# Fitting an antibody to an anti-sigma factor antagonist

The target is an anti-sigma factor antagonist from the bacterium Amycolatopsis suaedae, and the binder is an antibody Fv made of heavy and light variable domains.

Target sequence: MPMSHLACYSRADEEATVLVVSGDVDTVTAPALAGQIRARLTTPASTVVVDLDRVAFLGVSGLRVLISAYRQARRDGVDLRIAATSGRIRHYLTVAGLSPALR

Starting design: VH: EVQLQQSGAELVKPGASVKLSCKASGYTFTSFNMHWVKQRPGRGLEWIGRINPDSGIKKYNLKFKSKATLTVDKPSSTAYMQLSSLTSEDSAVYYCARIPSTEAAKSQYWGQGTTLTVSS VL: QAVVTQESALTTSPGETVTLTCRSSTGAITTGHYVNWVQEKPRHLFTGLIGGTSKRFPGVPARFSGSLIGNKAALTITGAQTEDEAIYFCALTYGRDTVFGGGTKLTVL

Predicted starting complex, target first:
């Protein structure tokens, strides 16, 4: 039986830490995504980018993780951005109220 | 070349407010946070806070949270810091600066400083 | 709130090696912190030297190096020059707050 999986890696830009996410974000993998974002929110960087361009599926559990991370970033004075070029994912994020993070 | 040009010296009375400016050039203003730093003789440097010019997200040193207000004007590439309820403790040189926070950073940039004197 | 402590003053001679230190009141300085070193010369001339604990910015002389030593951050000047007479600040960024040290006045005689 195929299992959903999530892969993440990070890199630094001059002002930001970028978390590149690949695969599926569903009930099984969403906790791992939450942990990866939390780790980036504790770094010295003042901007964190969550890059979803390699995400094939973003479920409700993944969306909930992103909403929670965005709220935590705002409380901490961190600019959390979400990079997504897929119209479907961008629409889903916009409906969820995350259009301010789409830059 | 990156430049941060600050407004001129200010002489103000206690209780007043003042707004200091920092005009950036030579780079994309909205791509980097702007920091503000206070320097008093013998007291070293104190970080006041930073502002993201694109998002408006701010972070203040708790010591300055009720003293300083950071804003930007994107069209003019200018950062501002307003200091309120001035006392003699606010007399200092104030800097704007681009201060790096990641391994990919290539330099720091500092304004020339603005001297603020609070005197009755 | 963290307090960052530096030696208030150090004296060295041309050609000597001198090490300036930077300590945090909240515990050890680690690779999870972003450590900057900046030089101030007269007329408020600030020059960035080191970022990310040990990365020398372009154009900074090779005699400047940064490291972690024990619980502290360190700036080492190997073969000090008379032109290195200045005030040196460390800036420690973590949890997205930045805290400066009090500065070390380095005299080169």
């Amino acid at each position: 039986m195929p299992m959903s999986h999530l892969a993440c890696y990070s890199r630094a830009d001059e002002e930001a830490t970028v978390l590149v996410v690949s695969g599926d974000v569903d009930t099984v993998t969403a906790p791992a995504l939450a942990g990866q974002i939390r780790a980036r929110l504790t770094t010295p960087a003042s901007t964190v980018v969550v890059d979803l361009d390699r995400v094939a599926f973003l479920g409700v559990s993944g969306l909930r993780v992103l909403i929670s991370a965005y709220r935590q970033a705002r409380r901490d004075g961190v600019d959390l951005r979400i990079a997504a070029t897929s119209g479907r994912i961008r629409h889903y994020l916009t409906v969820a109220g995350l259009s301010p993070a789409l830059r | 070349e990156v430049q941060l040009q600050q407004s001129g010296a200010e002489l103000v009375k206690p209780g007043a407010s003042v707004k200091l400016s920092c005009k950036a050039s030579g780079y994309t203003f909205t791509s980097f946070n702007m920091h503000w730093v206070k320097q008093r003789p013998g007291r070293g440097l104190e970080w006041i806070g930073r502002i993201n010019p694109d998002s408006g997200i701010k972070k203040y040193n708790l010591k300055f949270k009720s003293k300083a207000t950071l804003t930007v004007d994107k069209p003019s590439s200018t950062a501002y810091m307003q200091l309120s309820s001035l006392t003699s403790e606010d007399s200092a040189v104030y800097y704007c600066a681009r201060i790096p926070s990641t391994e990919a950073a290539k330099s720091q940039y500092w304004g020339q400083g603005t001297t603020l004197t609070v005197s009755s | 709130q963290a307090v960052v402590t530096q030696e208030s003053a150090l004296t060295t001679s041309p050609g000597e090696t001198v090490t300036l230190t930077c300590r945090s009141s909240t515990g050890a300085i680690t690779t999870g912190h972003y450590v900057n070193w900046v030089q101030e010369k007269p007329r408020h001339l600030f020059t960035g030297l080191i970022g990310g604990t040990s990365k020398r910015f372009p154009g900074v002389p090779a005699r400047f190096s940064g490291s972690l030593i024990g619980n502290k951050a360190a700036l080492t000047i190997t073969g000090a020059q008379t032109e290195d007479e200045a005030i040196y600040f460390c800036a420690l960024t973590y949890g997205r707050d930045t805290v400066f040290g009090g500065g070390t006045k380095l005299t080169v005689l």

The site has three parts. The target's Ala12 to Ala16 form an acidic turn, with Glu14 and Glu15 in its loop. A stretch from Leu41 to Ser46 leaves a helix and loops through Pro44. Another, from Asp76 to Arg81, leads into a strand carrying the oppositely charged Asp79 and Arg81.

Residues are numbered sequentially along each chain, without an antibody numbering scheme. Each variant is made from and compared with the best design so far, called the parent. All structures and binding outcomes here are computed, and none has been measured.

## Heavy CDR-H2 and the target's Ser46

Heavy N52I is flagged as probably binding tighter than the parent in the prediction. Heavy Asn52 hydrogen-bonds to target Asp79, whereas isoleucine rests against target Ser46. Heavy Ser55 takes over the bond to Asp79, and heavy Pro100 and Ser101 gain contacts with target Glu14. The branched side chain may seat the loops better while a neighbour covers its former polar role. This variant becomes the parent.

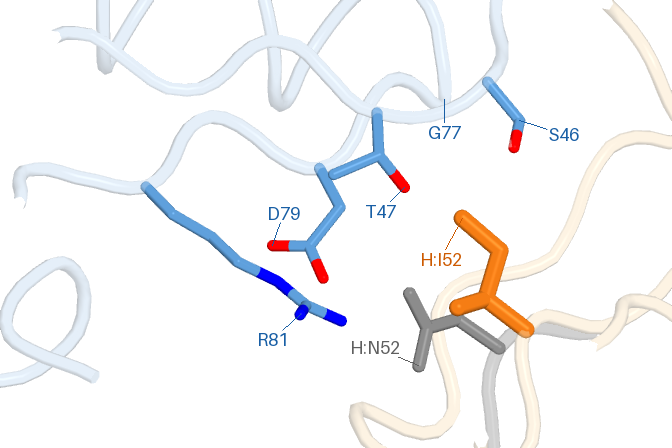
Heavy N52I near target Ser46 and Asp79, with the old side chain gray, the new one orange and target residues blue. In every panel, a dashed line is a polar contact in that particular model; the text goes by what most predictions agree on, which may be fewer bonds.

For heavy R50Y, the computed call is weakened binding. Tyrosine keeps the arginine's hydrogen bond to the backbone of target Gly77 and adds contact with Ser46. However, heavy Pro100 and Ser101 lose contacts with the acidic turn, so accommodating the ring may shift CDR-H3. Heavy Arg50 stays.

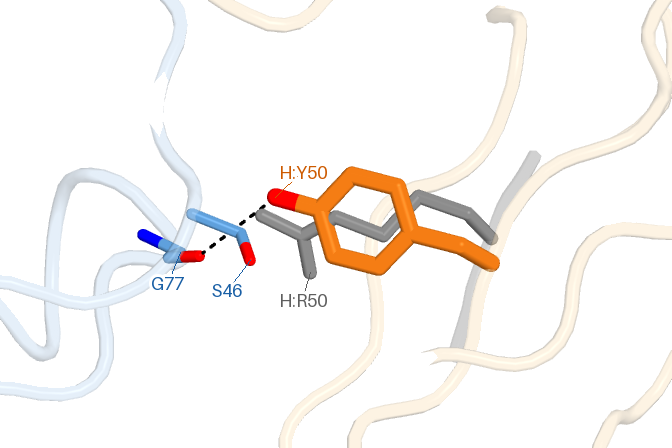
Heavy R50Y with target Ser46 and Gly77.

## The heavy chain between the acidic turn and the strand

Introduced into the heavy chain, N33D leaves predicted affinity about the same. Heavy Asn33 hydrogen-bonds to target Glu15 and Ser46. Aspartate keeps the Ser46 bond but puts a negative charge beside Glu15, and heavy Pro100 and Ser101 lose contacts with the turn. These changes cost surprisingly little, but the edit is not kept.

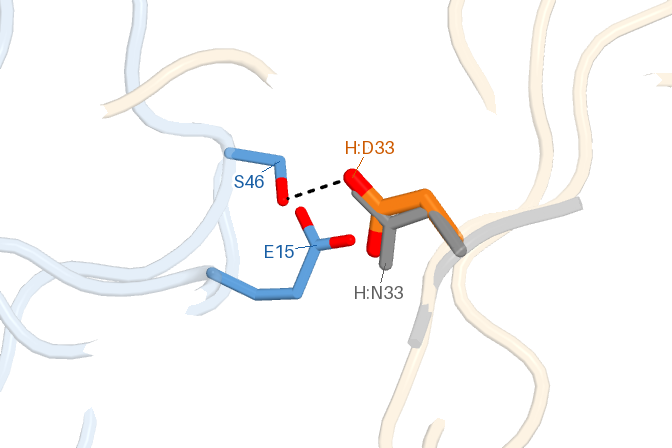
Heavy N33D with target Glu15 and Ser46.

Per the model, heavy N33I probably lowers affinity. Isoleucine touches target Glu15 and Ser46 but hydrogen-bonds to neither, and the same CDR-H3 contacts go as with aspartate. Since aspartate is tolerated, the polar link from this position to Ser46 may be what matters, even though heavy Arg50 now bonds to that serine. The parent keeps its asparagine.

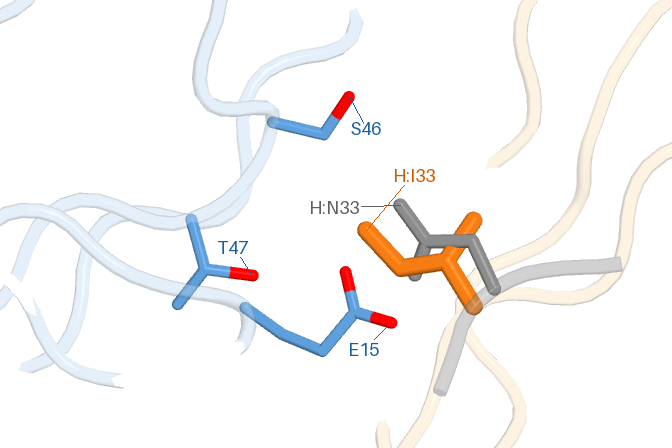
Heavy N33I beside target Glu15, Ser46 and Thr47.

Heavy T102R is flagged with far looser predicted binding. Heavy Thr102 hydrogen-bonds to the backbone of target Asp13 and Glu14 while nestling against Glu15, Ala16 and Ala45. Arginine reaches target Thr17 instead, giving up those backbone bonds, and heavy Asn33 loses its bonds to Glu15. A positive charge looks attractive beside an acidic turn, but this spot seems to need a small side chain that fits the backbone. Threonine stays.

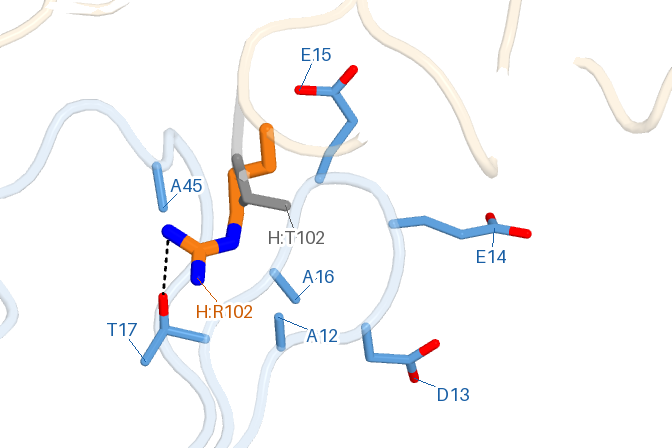
Heavy T102R against target Ala12 through Thr17 and Ala45.

The modelled verdict on heavy I52V is weaker binding. Valine, one carbon smaller, touches target Asp79 in place of Ser46, and heavy Asn33, Pro100 and Ser101 lose contacts with the turn. Neither valine nor the original asparagine packs against Ser46, which suggests that isoleucine's particular shape counts for more than hydrophobicity alone. Heavy Ile52 remains.

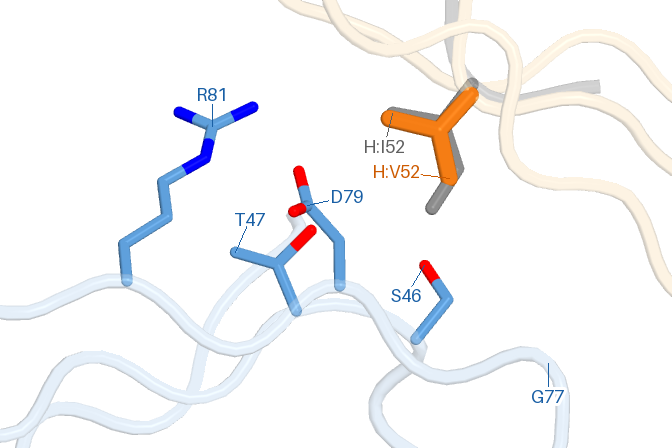
Heavy I52V near target Ser46, Gly77 and Asp79.

## Around the target's Pro44 loop

Placed in the light chain, R96H improves predicted affinity. Both residues hydrogen-bond to the backbone of target Leu41 and Thr43 and touch Val78, but histidine lies against Pro44 where arginine leans on Leu41 and Thr42. A compact ring may satisfy the same backbone groups with less flexibility to lose. The edit joins heavy N52I in the parent.

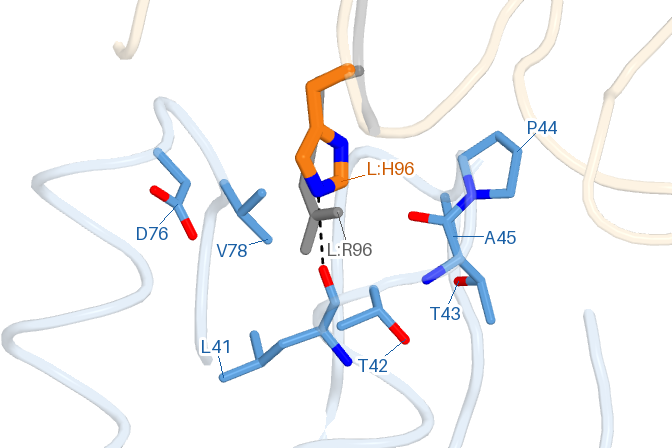
Light R96H with target Leu41 through Ala45 and Val78.

According to the model, heavy I57N with light Y34R, T93R and G95S probably reduces affinity. Heavy Asn57 trades isoleucine's packing across target Gly77, Val78 and Asp79 for a hydrogen bond to Asp79. Both new light arginines still meet target Pro44, while light Ser95, like the glycine, only grazes the loop. Light His96 also loses its bond to target Thr43. Lost packing or crowded positive charges could contribute, but no single edit can be blamed, and all are dropped.

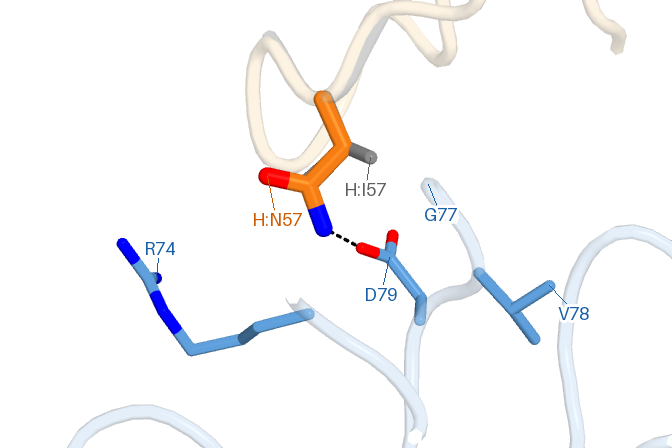
Heavy I57N beside target Gly77, Val78 and Asp79.

Heavy S101A is flagged as probably indistinguishable from the parent in predicted binding. Serine's hydrogen bonds to target Glu14, Glu15 and Ser46 give way to alanine's contact with Pro44. Heavy Phe32 picks up target Glu15, and heavy Glu103 picks up Ala12. The new packing may offset the lost bonds, whose net value can be small because water competes for the same groups. The parent is unchanged.

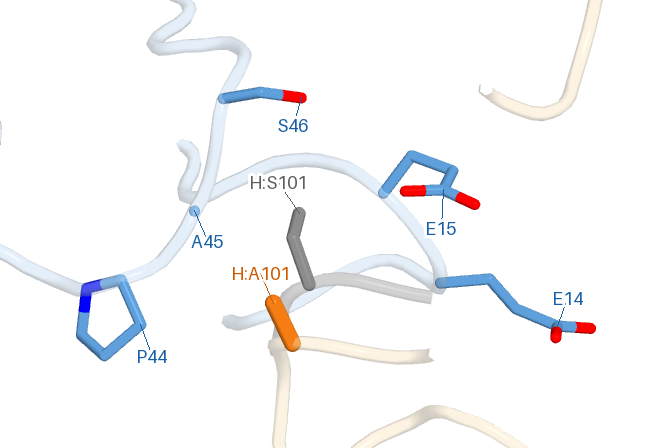
Heavy S101A among target Glu14, Glu15, Pro44 and Ser46.

For light G95K, the computed call is essentially unchanged binding. Glycine skims target Thr42 to Pro44, and lysine merely brushes Thr42, apparently finding no useful partner at this edge. Heavy Lys106 stops packing against target Glu14 without evident cost. The edit is set aside.

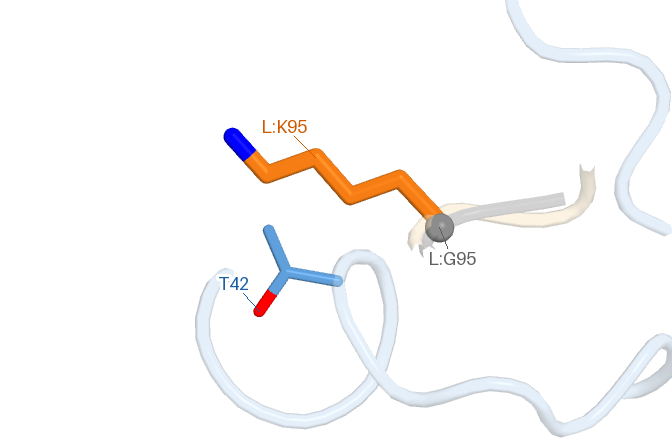
Light G95K near target Thr42.

## Across the heavy loops and light CDR-L3

Introduced together, heavy F32T, N33Q, P100R and K106L severely compromise predicted affinity. Heavy Thr32 swaps packing on target Glu14 for a hydrogen bond to Glu15, and heavy Arg100 forms salt bridges with both glutamates where proline touched Glu14. Meanwhile, heavy Gln33 bonds to the target's Pro44 backbone instead of Glu15 and Ser46, and heavy Leu106 lets go of the target. Heavy Ser101 loses backbone bonds to the turn, and heavy Asp54 loses its salt bridge to target Arg81. The new charge pairs apparently cannot repay such broad disruption, and the set is discarded.

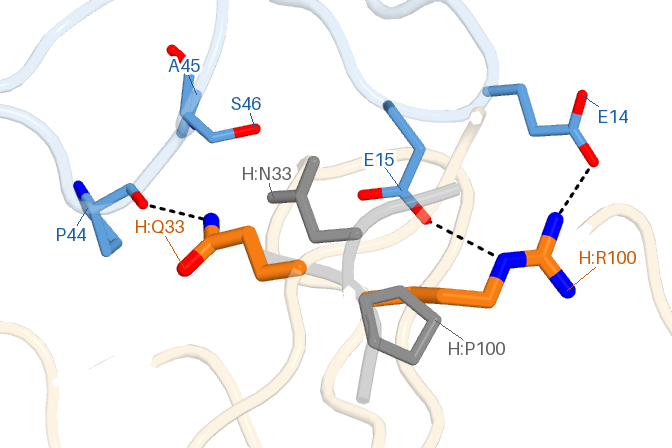
Heavy N33Q and P100R with target Glu14, Glu15, Pro44 and Ser46.

Per the model, heavy F32K, I57V, A104K and A105T together probably lower affinity. Locally they look harmless. Heavy Lys32 adds a salt bridge to target Glu14, heavy Thr105 bonds to the Glu14 backbone where alanine hardly reached, and heavy Val57 and Lys104 keep their predecessors' partners. Heavy Pro100 and Ser101 lose contacts with the turn, but N33D tolerates the same losses, so the contacts do not fully explain this result. The parent stands.

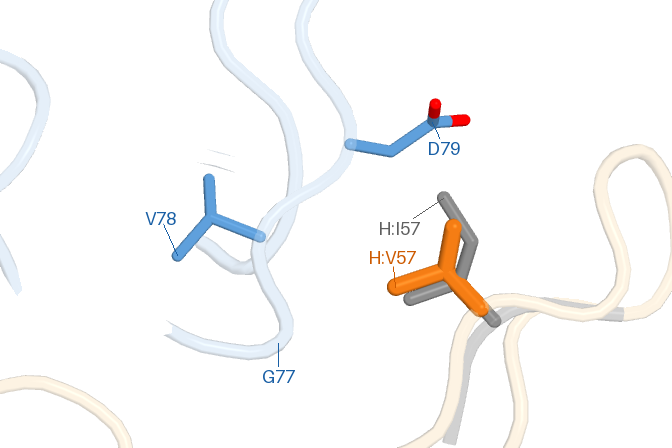
Heavy I57V against target Gly77, Val78 and Asp79.

Heavy I52N, D54Q, S101I and T102N are flagged as a set with far looser predicted binding. The edits replace the residue packed against target Ser46, the acid paired with target Arg81, and the hydroxyl-bearing residues at the acidic turn. This variant cannot be placed reliably on the target, so its new contacts and each edit's share are unknown. None is kept.

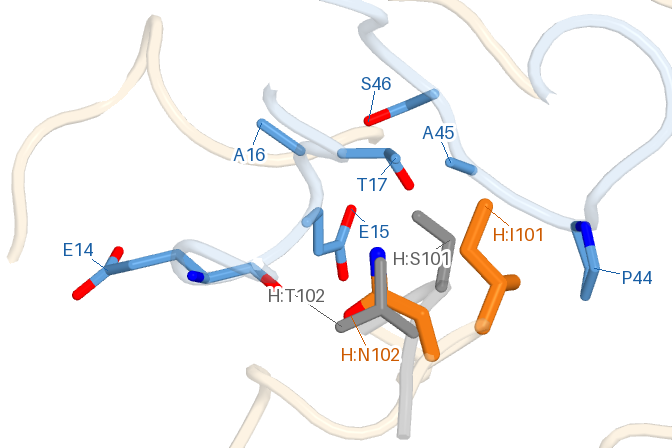
Heavy T102N and S101I with target Glu14 through Thr17 and Pro44 through Ser46.

For heavy S55R, S101A and E103P with light G95R, the computed call is improved binding. Heavy Arg55 turns serine's hydrogen bond to target Asp79 into a salt bridge and reaches the backbone of the target's own Pro100, although it sits near the like-charged target Arg81. Heavy Pro103 rests on target Ala12, where glutamate had no lasting contact. Light Arg95 settles against target Thr42, which glycine only grazed, and heavy Lys59 gains contact with target Asp76.

Heavy Ala101 again exchanges hydrogen bonds for contact with target Pro44. Because that edit is neutral alone, the gain probably comes from the others or from the combination. All four pass into the parent.

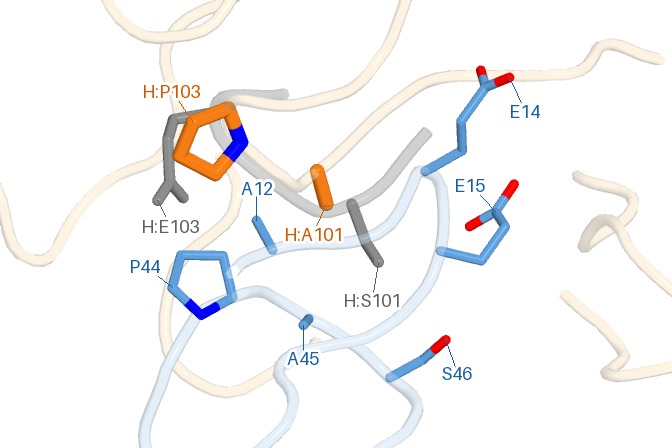
Heavy S101A and E103P with target Ala12, Glu14, Glu15 and Pro44.

Restoring arginine with light H96R compromises predicted affinity. It keeps histidine's bonds to the backbone of target Leu41, Thr43 and Ala45 and even adds packing on Ala45 and Ser46, while heavy Lys59 loses target Asp76. The contacts offer no clear cause, but histidine is now preferred in two backgrounds, consistent with a compact ring suiting this loop. Light His96 stays.

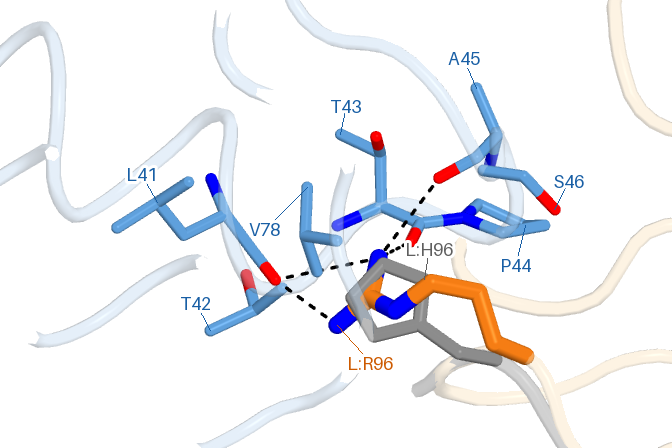
Light H96R beside target Leu41 through Ser46 and Val78.

## The assembled interface

The best design carries heavy N52I, S55R, S101A and E103P with light G95R and R96H. It is predicted to bind far better than the start, and its interface is modelled with confidence.

Final design: VH: EVQLQQSGAELVKPGASVKLSCKASGYTFTSFNMHWVKQRPGRGLEWIGRIIPDRGIKKYNLKFKSKATLTVDKPSSTAYMQLSSLTSEDSAVYYCARIPATPAAKSQYWGQGTTLTVSS VL: QAVVTQESALTTSPGETVTLTCRSSTGAITTGHYVNWVQEKPRHLFTGLIGGTSKRFPGVPARFSGSLIGNKAALTITGAQTEDEAIYFCALTYRHDTVFGGGTKLTVL

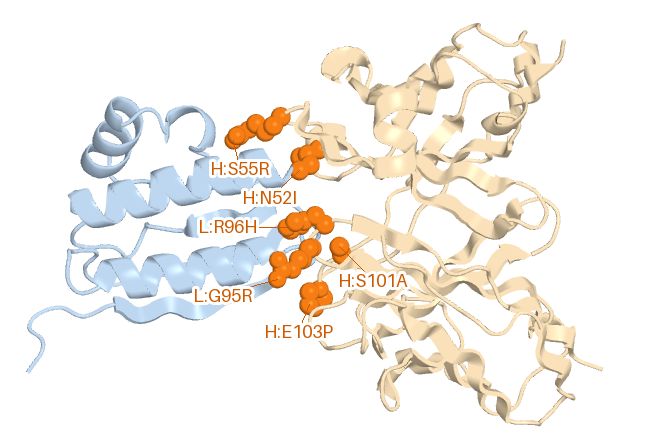
The final complex, with the target pale blue, the binder pale orange and side chains that differ from the start as orange spheres.

At the acidic turn, the predictions favor close fit over added positive charge. Heavy Thr102 supplies a small polar side chain that bonds to the target backbone, and heavy position 33 does best with a short polar residue that bonds to target Ser46. Heavy position 101 accepts serine or alanine.

Toward the strand, they favor isoleucine at heavy 52 over asparagine or valine, and arginine at heavy 50 over tyrosine. The best model also pairs heavy Asp54 with target Arg81 and heavy Arg55 with target Asp79, with heavy Ile57 packed alongside, though none of these is tested alone. At the target's Pro44 loop, they favor histidine at light 96 for backbone hydrogen bonding, while light Tyr34 and Thr93 cover the proline.

The predictions argue against a long arginine at heavy 102, a nonpolar isoleucine at heavy 33, and combinations that gain salt bridges to the target's glutamates while unsettling the fit around them.